Designing a nanobody against a DUF3139 domain-containing protein

A tryptophan, second from the end of the chain, is the landmark of this site on a DUF3139 domain-containing protein from Eubacteriales. It belongs to a surface built mostly of strands, where nonpolar and acidic side chains both occur.

The target: MKGDAVKKYWKRIMVGVTFLVIAWTALKPEYRVVFQLRSSGRDYTETMVCVVVKHVWLKKQLDKTADEVVREHRRINYDTPTNEITLIFYRSMKDFDNGIGWKQYTYRADGNEVELIAEDSWP

The starting nanobody: QVQLVESGGGLVRTGGSLRLSCAASGSGIRMSAMKWYRQAPGLQREWIATIRISGRATYASSVEGRFTGSRENEETVYLYLNNLEPEDTAVYYCEVYVPRDKQTYWGQGTQVTVSS

Modelled complex:
């Protein structure tokens, strides 16, 4: 009798946990780099990275996503330095295709350190 | 196809001032930061200012404190050139990235000549 009640509670807990894990996995922030462009002038190189994001609604989520994109970009491109990295965020691939940019973050990327120096939004 | 037109260049004496304008054709088209470059004969093109969507500007060290950028709207920016020196003589270009077209556009440039 007690064993059956405990088993029933544990089954409900496991179903609840499974649902939460599925929901968490389905709703976690994701990003995809879809385009990039590099511009150079005398003593200055600028890299633009276009990023489609999914499940990014809060500023904290966007800030974290932006830092990860920049860190990964610098890791992959360690031998091609740039002075500035600009991230253009899009909320969907359709928005990217239609040029409907959402947010833009600019990082100074001189030397070993990266610093967010500007955040811009389209009106 | 987006077109950029620079204007406001001319001949001025050392210490003089000019206002350059850059206007993009295209209504309702989203545009990113607009940038100013210059190119003197025989030299590589030099970045001098970026005027962001918000209107905030950043400058190359060679012009910081003398040049000021502003943005009237999404399609139009200005560059105020103050305390000009002969070394500022160049063709000044503006450039913009247009997300819809996934490419940058350049104007044909405006000549600035600073005499002694």
């Amino acid at each position: 009798m007690k064993g059956d009640a405990v088993k029933k509670y544990w089954k409900r807990i496991m179903v609840g946990v499974t649902f939460l894990v599925i929901a968490w996995t389905a709703l976690k922030p994701e990003y995809r780099v879809v385009f990039q462009l590099r511009s150079s002038g005398r003593d200055y190189t600028e890299t633009m990275v276009c990023v489609v994001v999914k499940h990014v609604w809060l500023k904290k989520q966007l800030d974290k996503t932006a830092d990860e994109v920049v860190r990964e970009h610098r890791r992959i491109n360690y031998d091609t330095p740039t002075n500035e990295i600009t991230l253009i965020f899009y909320r969907s691939m359709k928005d990217f295709d239609n040029g409907i940019g959402w947010k833009q973050y600019t990082y100074r990327a001189d030397g070993n350190e990266v610093e967010l120096i500007a955040e811009d939004s389209w009106p | 196809q987006v077109q950029l037109v620079e204007s406001g260049g001319g001949l001025v004496r050392t210490g003089g001032s000019l206002r350059l304008s850059c206007a993009a054709s295209g209504s309702g088209i989203r545009m990113s930061a607009m940038k100013w470059y210059r190119q003197a004969p025989g030299l590589q093109r030099e970045w001098i200012a970026t005027i962001r969507i918000s209107g905030r500007a950043t400058y190359a060290s060679s012009v910081e404190g003398r040049f000021t950028g502003s943005r009237e709207n999404e399609e139009t920016v200005y560059l105020y050139l103050n305390n000009l020196e002969p070394e500022d003589t160049a063709v000044y270009y503006c450039e913009v990235y247009v997300p819809r077209d996934k490419q940058t556009y350049w104007g044909q440039g405006t000549q600035v000549t600073v005499s002694s």

Every structure here is predicted, and every binding outcome is computed from those structures rather than measured. Numbering runs sequentially along each chain, not by an antibody scheme.

That tryptophan, target Trp122, initially meets binder Arg30 and Met31 from CDR1 and Ile53 from CDR2. Binder Lys35 and Arg52 form salt bridges with target Glu46 and Glu84, respectively, while Tyr97 of CDR3 lies against target Phe35, Leu37, Met48 and Ile88. Each mutant is made from, and compared with, the best design so far, called the parent.

1. The changes are R30Y in CDR1 and I53L in CDR2. Predicted verdict: strongly destabilizing for binding. In the parent, both residues rest on target Trp122, and Arg30 hydrogen-bonds to the backbone of target Gly101. The mutant cannot be placed reliably on the target. Losing that bond or shifting the branch point at position 53 could be responsible.

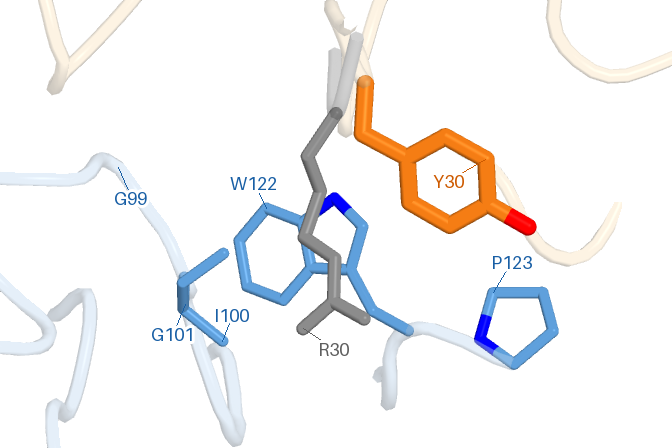
R30Y is overlaid on the parent's pose near target Ile100, Gly101 and Trp122, with the old side chain gray, the new one orange and target residues blue. Throughout, dashed lines are the polar contacts of just the one model drawn; a bond that most other predictions lack is treated as absent in the text.

2. If S32A and R52D are made, the parent is predicted to remain by far the better binder. Binder Ser32 hydrogen-bonds to target Gln104, which alanine's side chain cannot do, and aspartate reverses the charge that paired with target Glu84. No trustworthy complex emerges, so repulsion is only a plausible explanation.

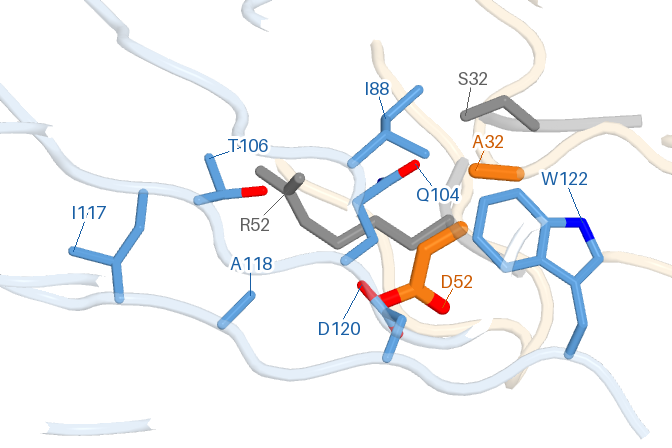
R52D and S32A are overlaid on the parent's pose near target Gln104, Thr106 and Asp120.

3. In the M31I, P99L mutant, the binder's modelled hold on the target is much stronger. Pro99 in CDR3 touched only target Gly99, whereas leucine also reaches Ile88, Tyr90 and Trp122. Binder position 31 keeps its backbone hydrogen bond to Trp122. Covering this nonpolar patch probably explains the gain, although the changes are not tested separately. Both carry forward.

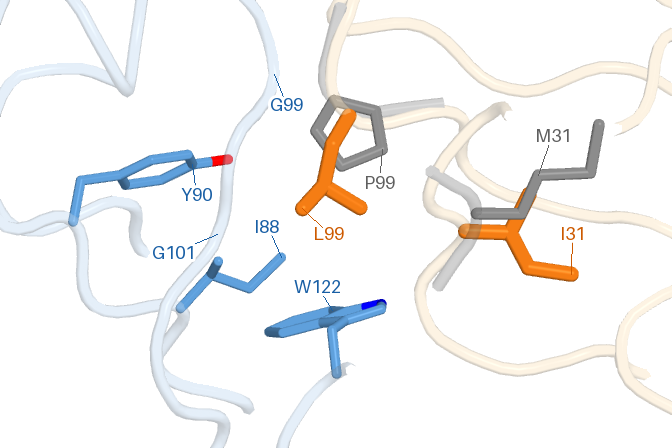
P99L and M31I are shown with target Ile88, Tyr90, Gly99 and Trp122.

4. With I53L and L99D, the predicted complex seems far more loosely bound, and its geometry is uncertain. Aspartate would put a charge where binder Leu99 covers target Ile88, Tyr90 and Trp122. Stripping water from a carboxylate without offering it a partner is costly, though I53L may contribute too.

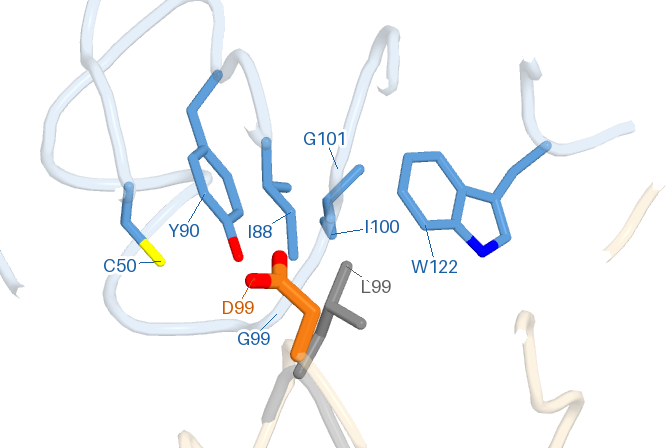
L99D is overlaid on the parent's pose near target Ile88, Tyr90 and Trp122.

5. The changes are I53F and L99M. Predicted verdict: destabilizing for binding. Binder Phe53 keeps target Trp122 but loses Asp120, and binder Met99 misses target Tyr90. The backbone bond from binder Ile31 to Trp122 also disappears. Both replacements are nonpolar, which suggests that shape matters as well as greasiness.

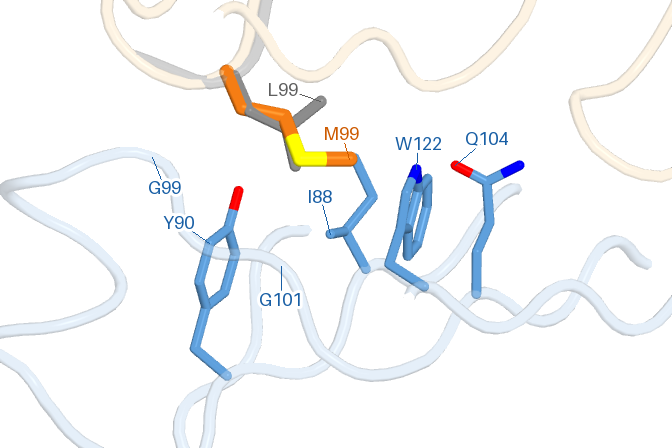
L99M is shown with target Ile88, Tyr90 and Trp122.

6. If R52G and S54R go ahead, the parent is expected to stay the better binder. Glycine gives up the salt bridge to target Glu84 and the contact with Thr106. Binder Arg54 hydrogen-bonds to target Ser121 where serine bonded to Asp120, and binder Ser32 loses its bond to target Gln104. The new bonds apparently do not repay these losses.

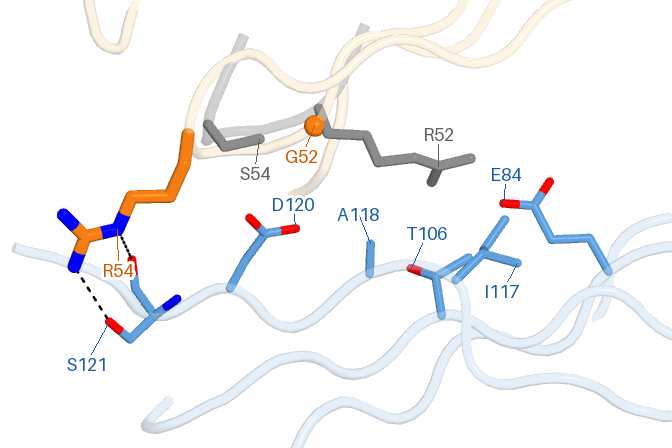
R52G and S54R are shown with target Glu84, Thr106, Asp120 and Ser121.

7. In the I53L, L99S mutant, the computed hold on the target is much weaker, with no dependable placement of the binder. Serine is probably too small and polar to replace leucine against target Ile88 and Tyr90. However, I53L again accompanies a large loss and cannot be assumed harmless.

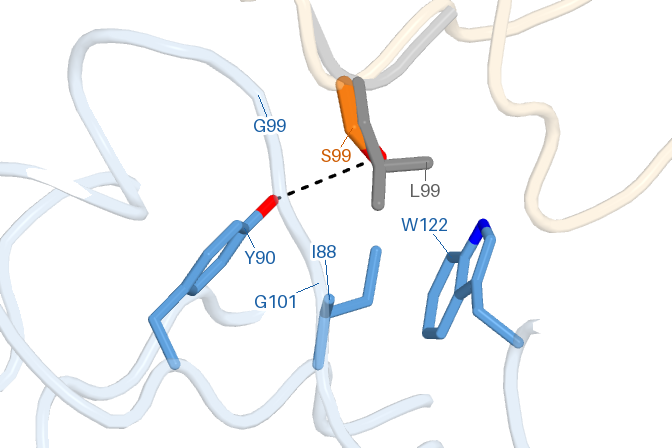
L99S is shown with target Ile88, Tyr90 and Trp122.

8. With I53Y and L99Q, the modelled complex seems much looser. Binder Tyr53 still lies against target Asp120 and Trp122. Binder Gln99 gains hydrogen bonds to target Tyr90 and the Gly101 backbone but leaves Trp122, which also loses its bond to binder Ile31. New hydrogen bonds largely replace bonds to water, so they may be poor compensation for nonpolar burial.

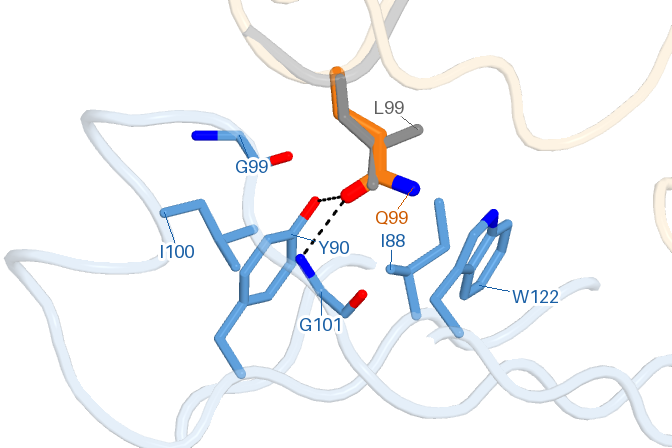
L99Q is shown with target Tyr90, Gly101 and Trp122.

9. The changes are Y97I and L99N, both in CDR3. Predicted verdict: strongly destabilizing for binding. Together the parent's residues cover a nonpolar stretch that includes target Phe35, Met48, Ile88 and Trp122. Shrinking one and making the other polar probably spoils that cover, but the model is too uncertain to supply new contacts.

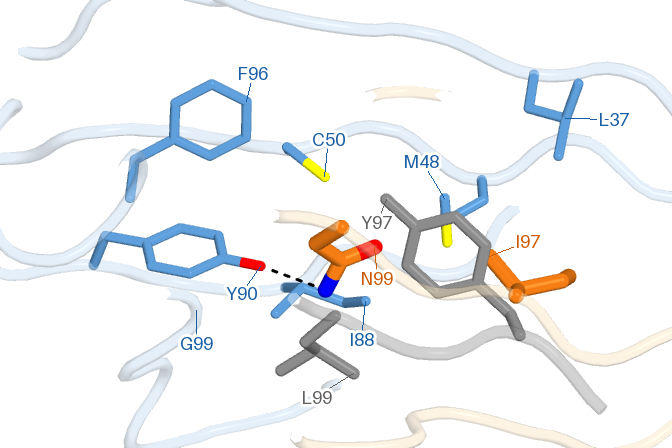
L99N and Y97I are shown with target Leu37, Met48, Ile88 and Tyr90.

10. If R52K and Y97R are made, the parent is predicted to bind far better than the mutant. Lysine preserves the positive charge facing target Glu84, with shorter reach, while arginine brings a charge to the nonpolar surface around target Met48 and Ile88. The latter looks more disruptive, although there is no reliable structure to confirm it.

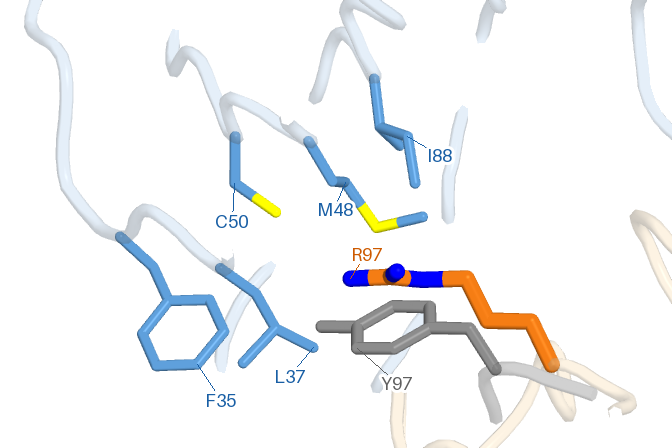
Y97R is overlaid on the parent's pose near target Phe35, Leu37, Met48 and Ile88.

11. In the A33K, R52Y mutant, the binder's predicted hold is stronger. Ala33 in CDR1 made no lasting contact, whereas lysine forms salt bridges with target Glu46 and Glu84 and a hydrogen bond with Thr86. Binder Tyr52 gives up arginine's bridge and lies against target Thr106 and Ala118. In effect, the job of pairing with Glu84 passes from one loop to another. This mutant becomes the parent.

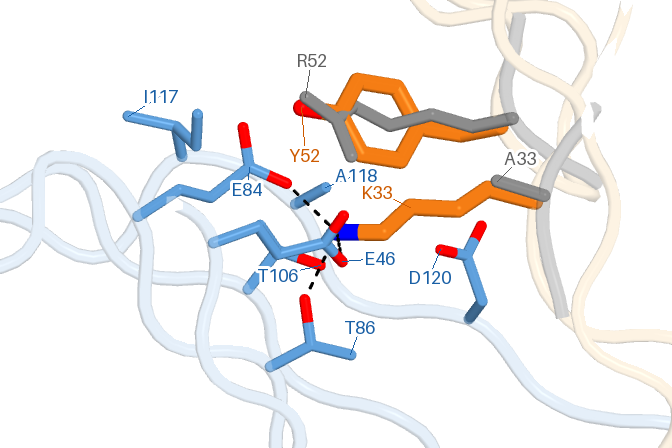
R52Y and A33K are shown with target Glu46, Glu84, Thr86, Thr106 and Ala118.

12. With I29V and T104F, the modelled complex seems more tightly bound. Thr104 in CDR3 only grazed target Leu37, but phenylalanine spreads over Leu37, Ser39, Glu46 and Met48. Binder Lys35 gains a bridge to target Glu84, while binder Tyr97 leaves Leu37. Position 29 makes no lasting contact either way, so the ring is the likelier source of the gain. Both changes carry forward.

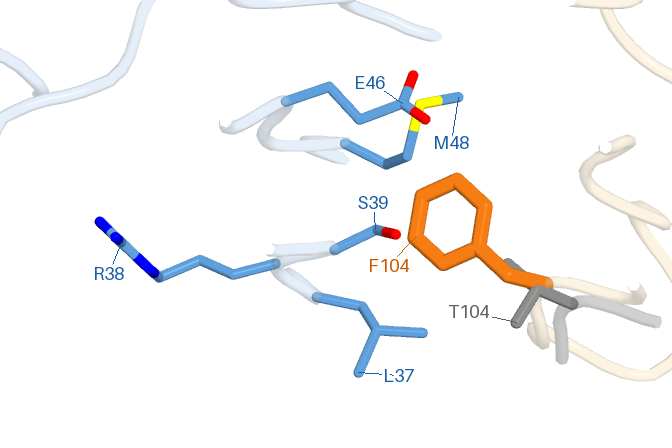
T104F is shown with target Leu37, Ser39, Glu46 and Met48.

13. The changes are Y97F and L99Y. Predicted verdict: destabilizing for binding. Binder Phe97 retains target Met48 and Ile88, while binder Tyr99 trades contact with target Tyr90 for a hydrogen bond to Gln104. Binder Arg30, Ile31 and Glu74 lose interactions with target Ile100, Trp122 and Pro123, respectively. Perhaps the bulkier residue at 99 nudges this side of the interface apart.

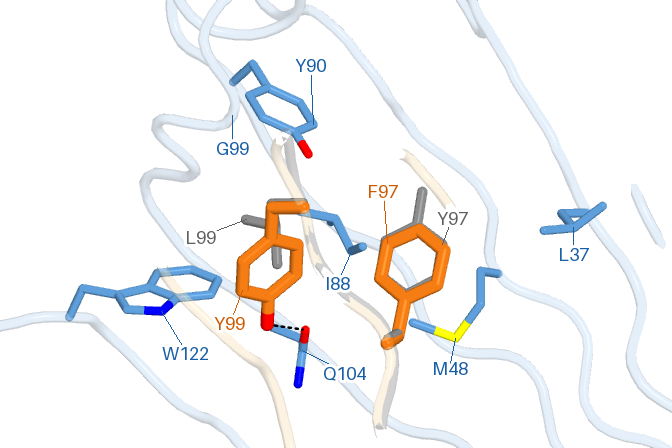
L99Y and Y97F are shown with target Met48, Ile88, Tyr90 and Gln104.

14. If S32T and Y52A go ahead, the parent is expected to remain the better binder. Binder Thr32 touches target Gln104 without serine's hydrogen bond, and alanine falls short of target Thr106 and Ala118. Binder Ile53 also loses its backbone bond to target Asp120. Each change removes an interaction, so both may share the cost.

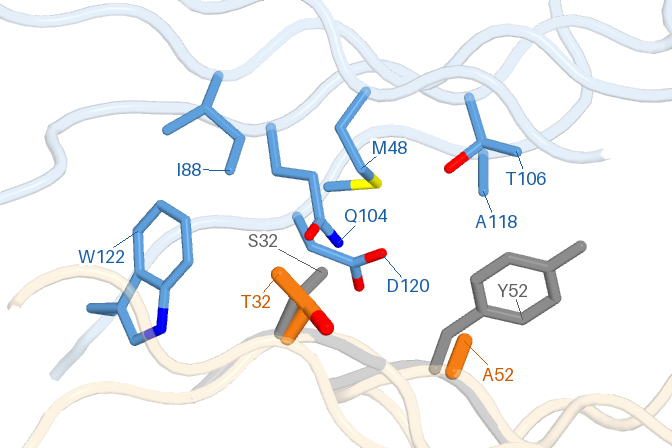
S32T and Y52A are shown with target Gln104, Thr106, Ala118 and Asp120.

15. In the I31P, K33R mutant, the computed hold is weaker. Proline, which restricts the backbone and lacks an amide hydrogen, loses the bond to target Trp122. Binder Arg33 pairs with target Glu46 instead of engaging Glu84 and Thr86. Binder Arg30 and Ser32 lose their hydrogen bonds too, suggesting a disturbance along CDR1.

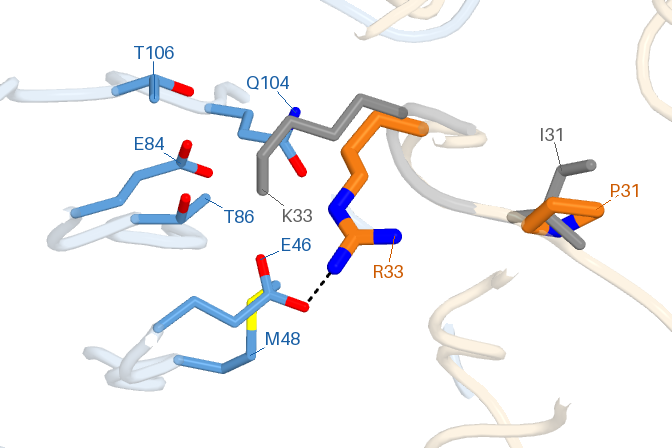
K33R and I31P are shown with target Glu46, Glu84 and Thr86.

16. With S32F and I53K, the predicted complex seems more loosely bound. Binder Phe32 touches target Lys103, Gln104, Asp120 and Trp122 but lacks serine's hydrogen bond. Binder Lys53 bonds to the backbone of target Ser121, and the bond to Asp120 goes. Meanwhile, binder Ile31 and Leu99 lose their interactions with Trp122, so the added bulk may displace more useful contacts.

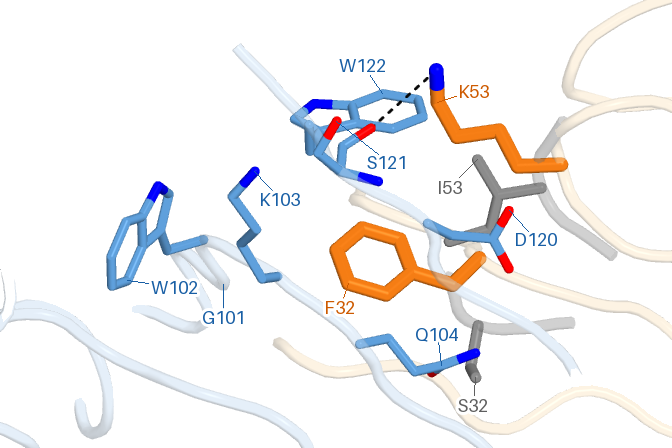
S32F and I53K are shown with target Gln104, Asp120, Ser121 and Trp122.

17. The changes are R100T and F104W, both in CDR3. Predicted verdict: destabilizing for binding. Threonine only brushes target Asn98, on which arginine rested, and tryptophan covers the same residues as phenylalanine. Binder Lys33 gains a hydrogen bond to target Thr106, but binder Lys35 loses its packing against target Glu46 and its bridge to Glu84. Either crowding by the larger ring or removal of the arginine could explain the result.

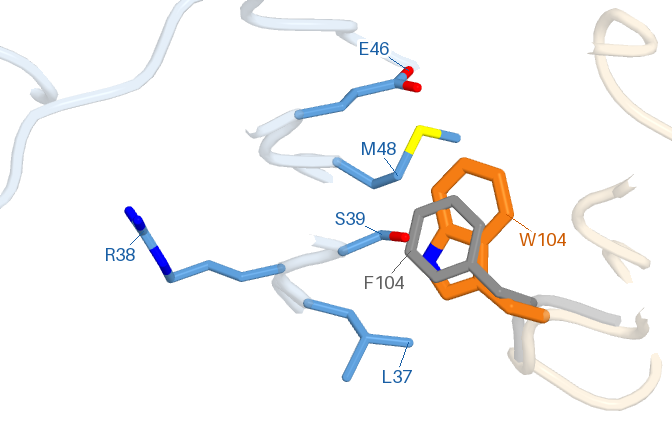
F104W is shown with target Leu37, Ser39, Glu46 and Met48.

The best design overall is mutant 12, carrying I29V, M31I, A33K, R52Y, P99L and T104F. Its interface is modelled with confidence, and it is predicted to bind far better than the starting nanobody.

Its sequence: QVQLVESGGGLVRTGGSLRLSCAASGSGVRISKMKWYRQAPGLQREWIATIYISGRATYASSVEGRFTGSRENEETVYLYLNNLEPEDTAVYYCEVYVLRDKQFYWGQGTQVTVSS

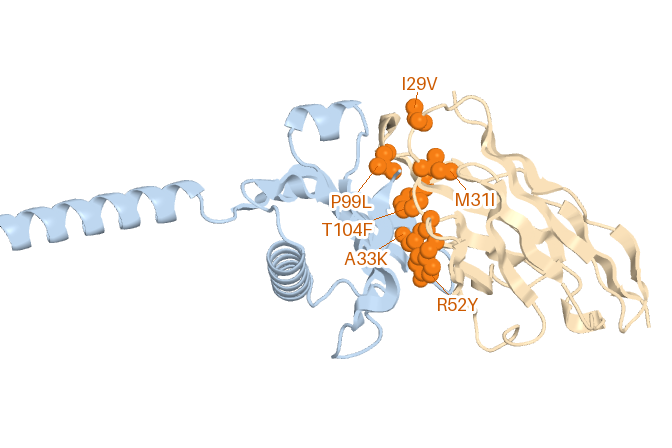
The final complex is shown with the target pale blue, the binder pale orange and side chains that differ from the start as orange spheres.

What does this target want from a binder? Because changes always come in pairs, preferences at single positions are inferences. The predictions favor closely fitted nonpolar cover from CDR3: leucine at 99 against target Ile88, Tyr90 and Trp122, an aromatic ring at 97 over target Met48 and Ile88, and phenylalanine at 104 over target Leu37 and Met48.

They also favor lysines at binder positions 33 and 35, facing target Glu46 and Glu84. With Lys33 present, tyrosine at 52 suits target Thr106 and Ala118. Around target Trp122, they favor keeping binder Arg30 and Ile53, a backbone able to hydrogen-bond at 31, and small serines at 32 and 54.

The predictions disfavor polar, charged or oversized residues at 99, loss of the ring at 97, tiny or acidic residues at 52, and proline at 31. Even conservative replacements at 33, 53 and 104 appear in mutants predicted to bind less well, so a new contact is best weighed against the ones it displaces.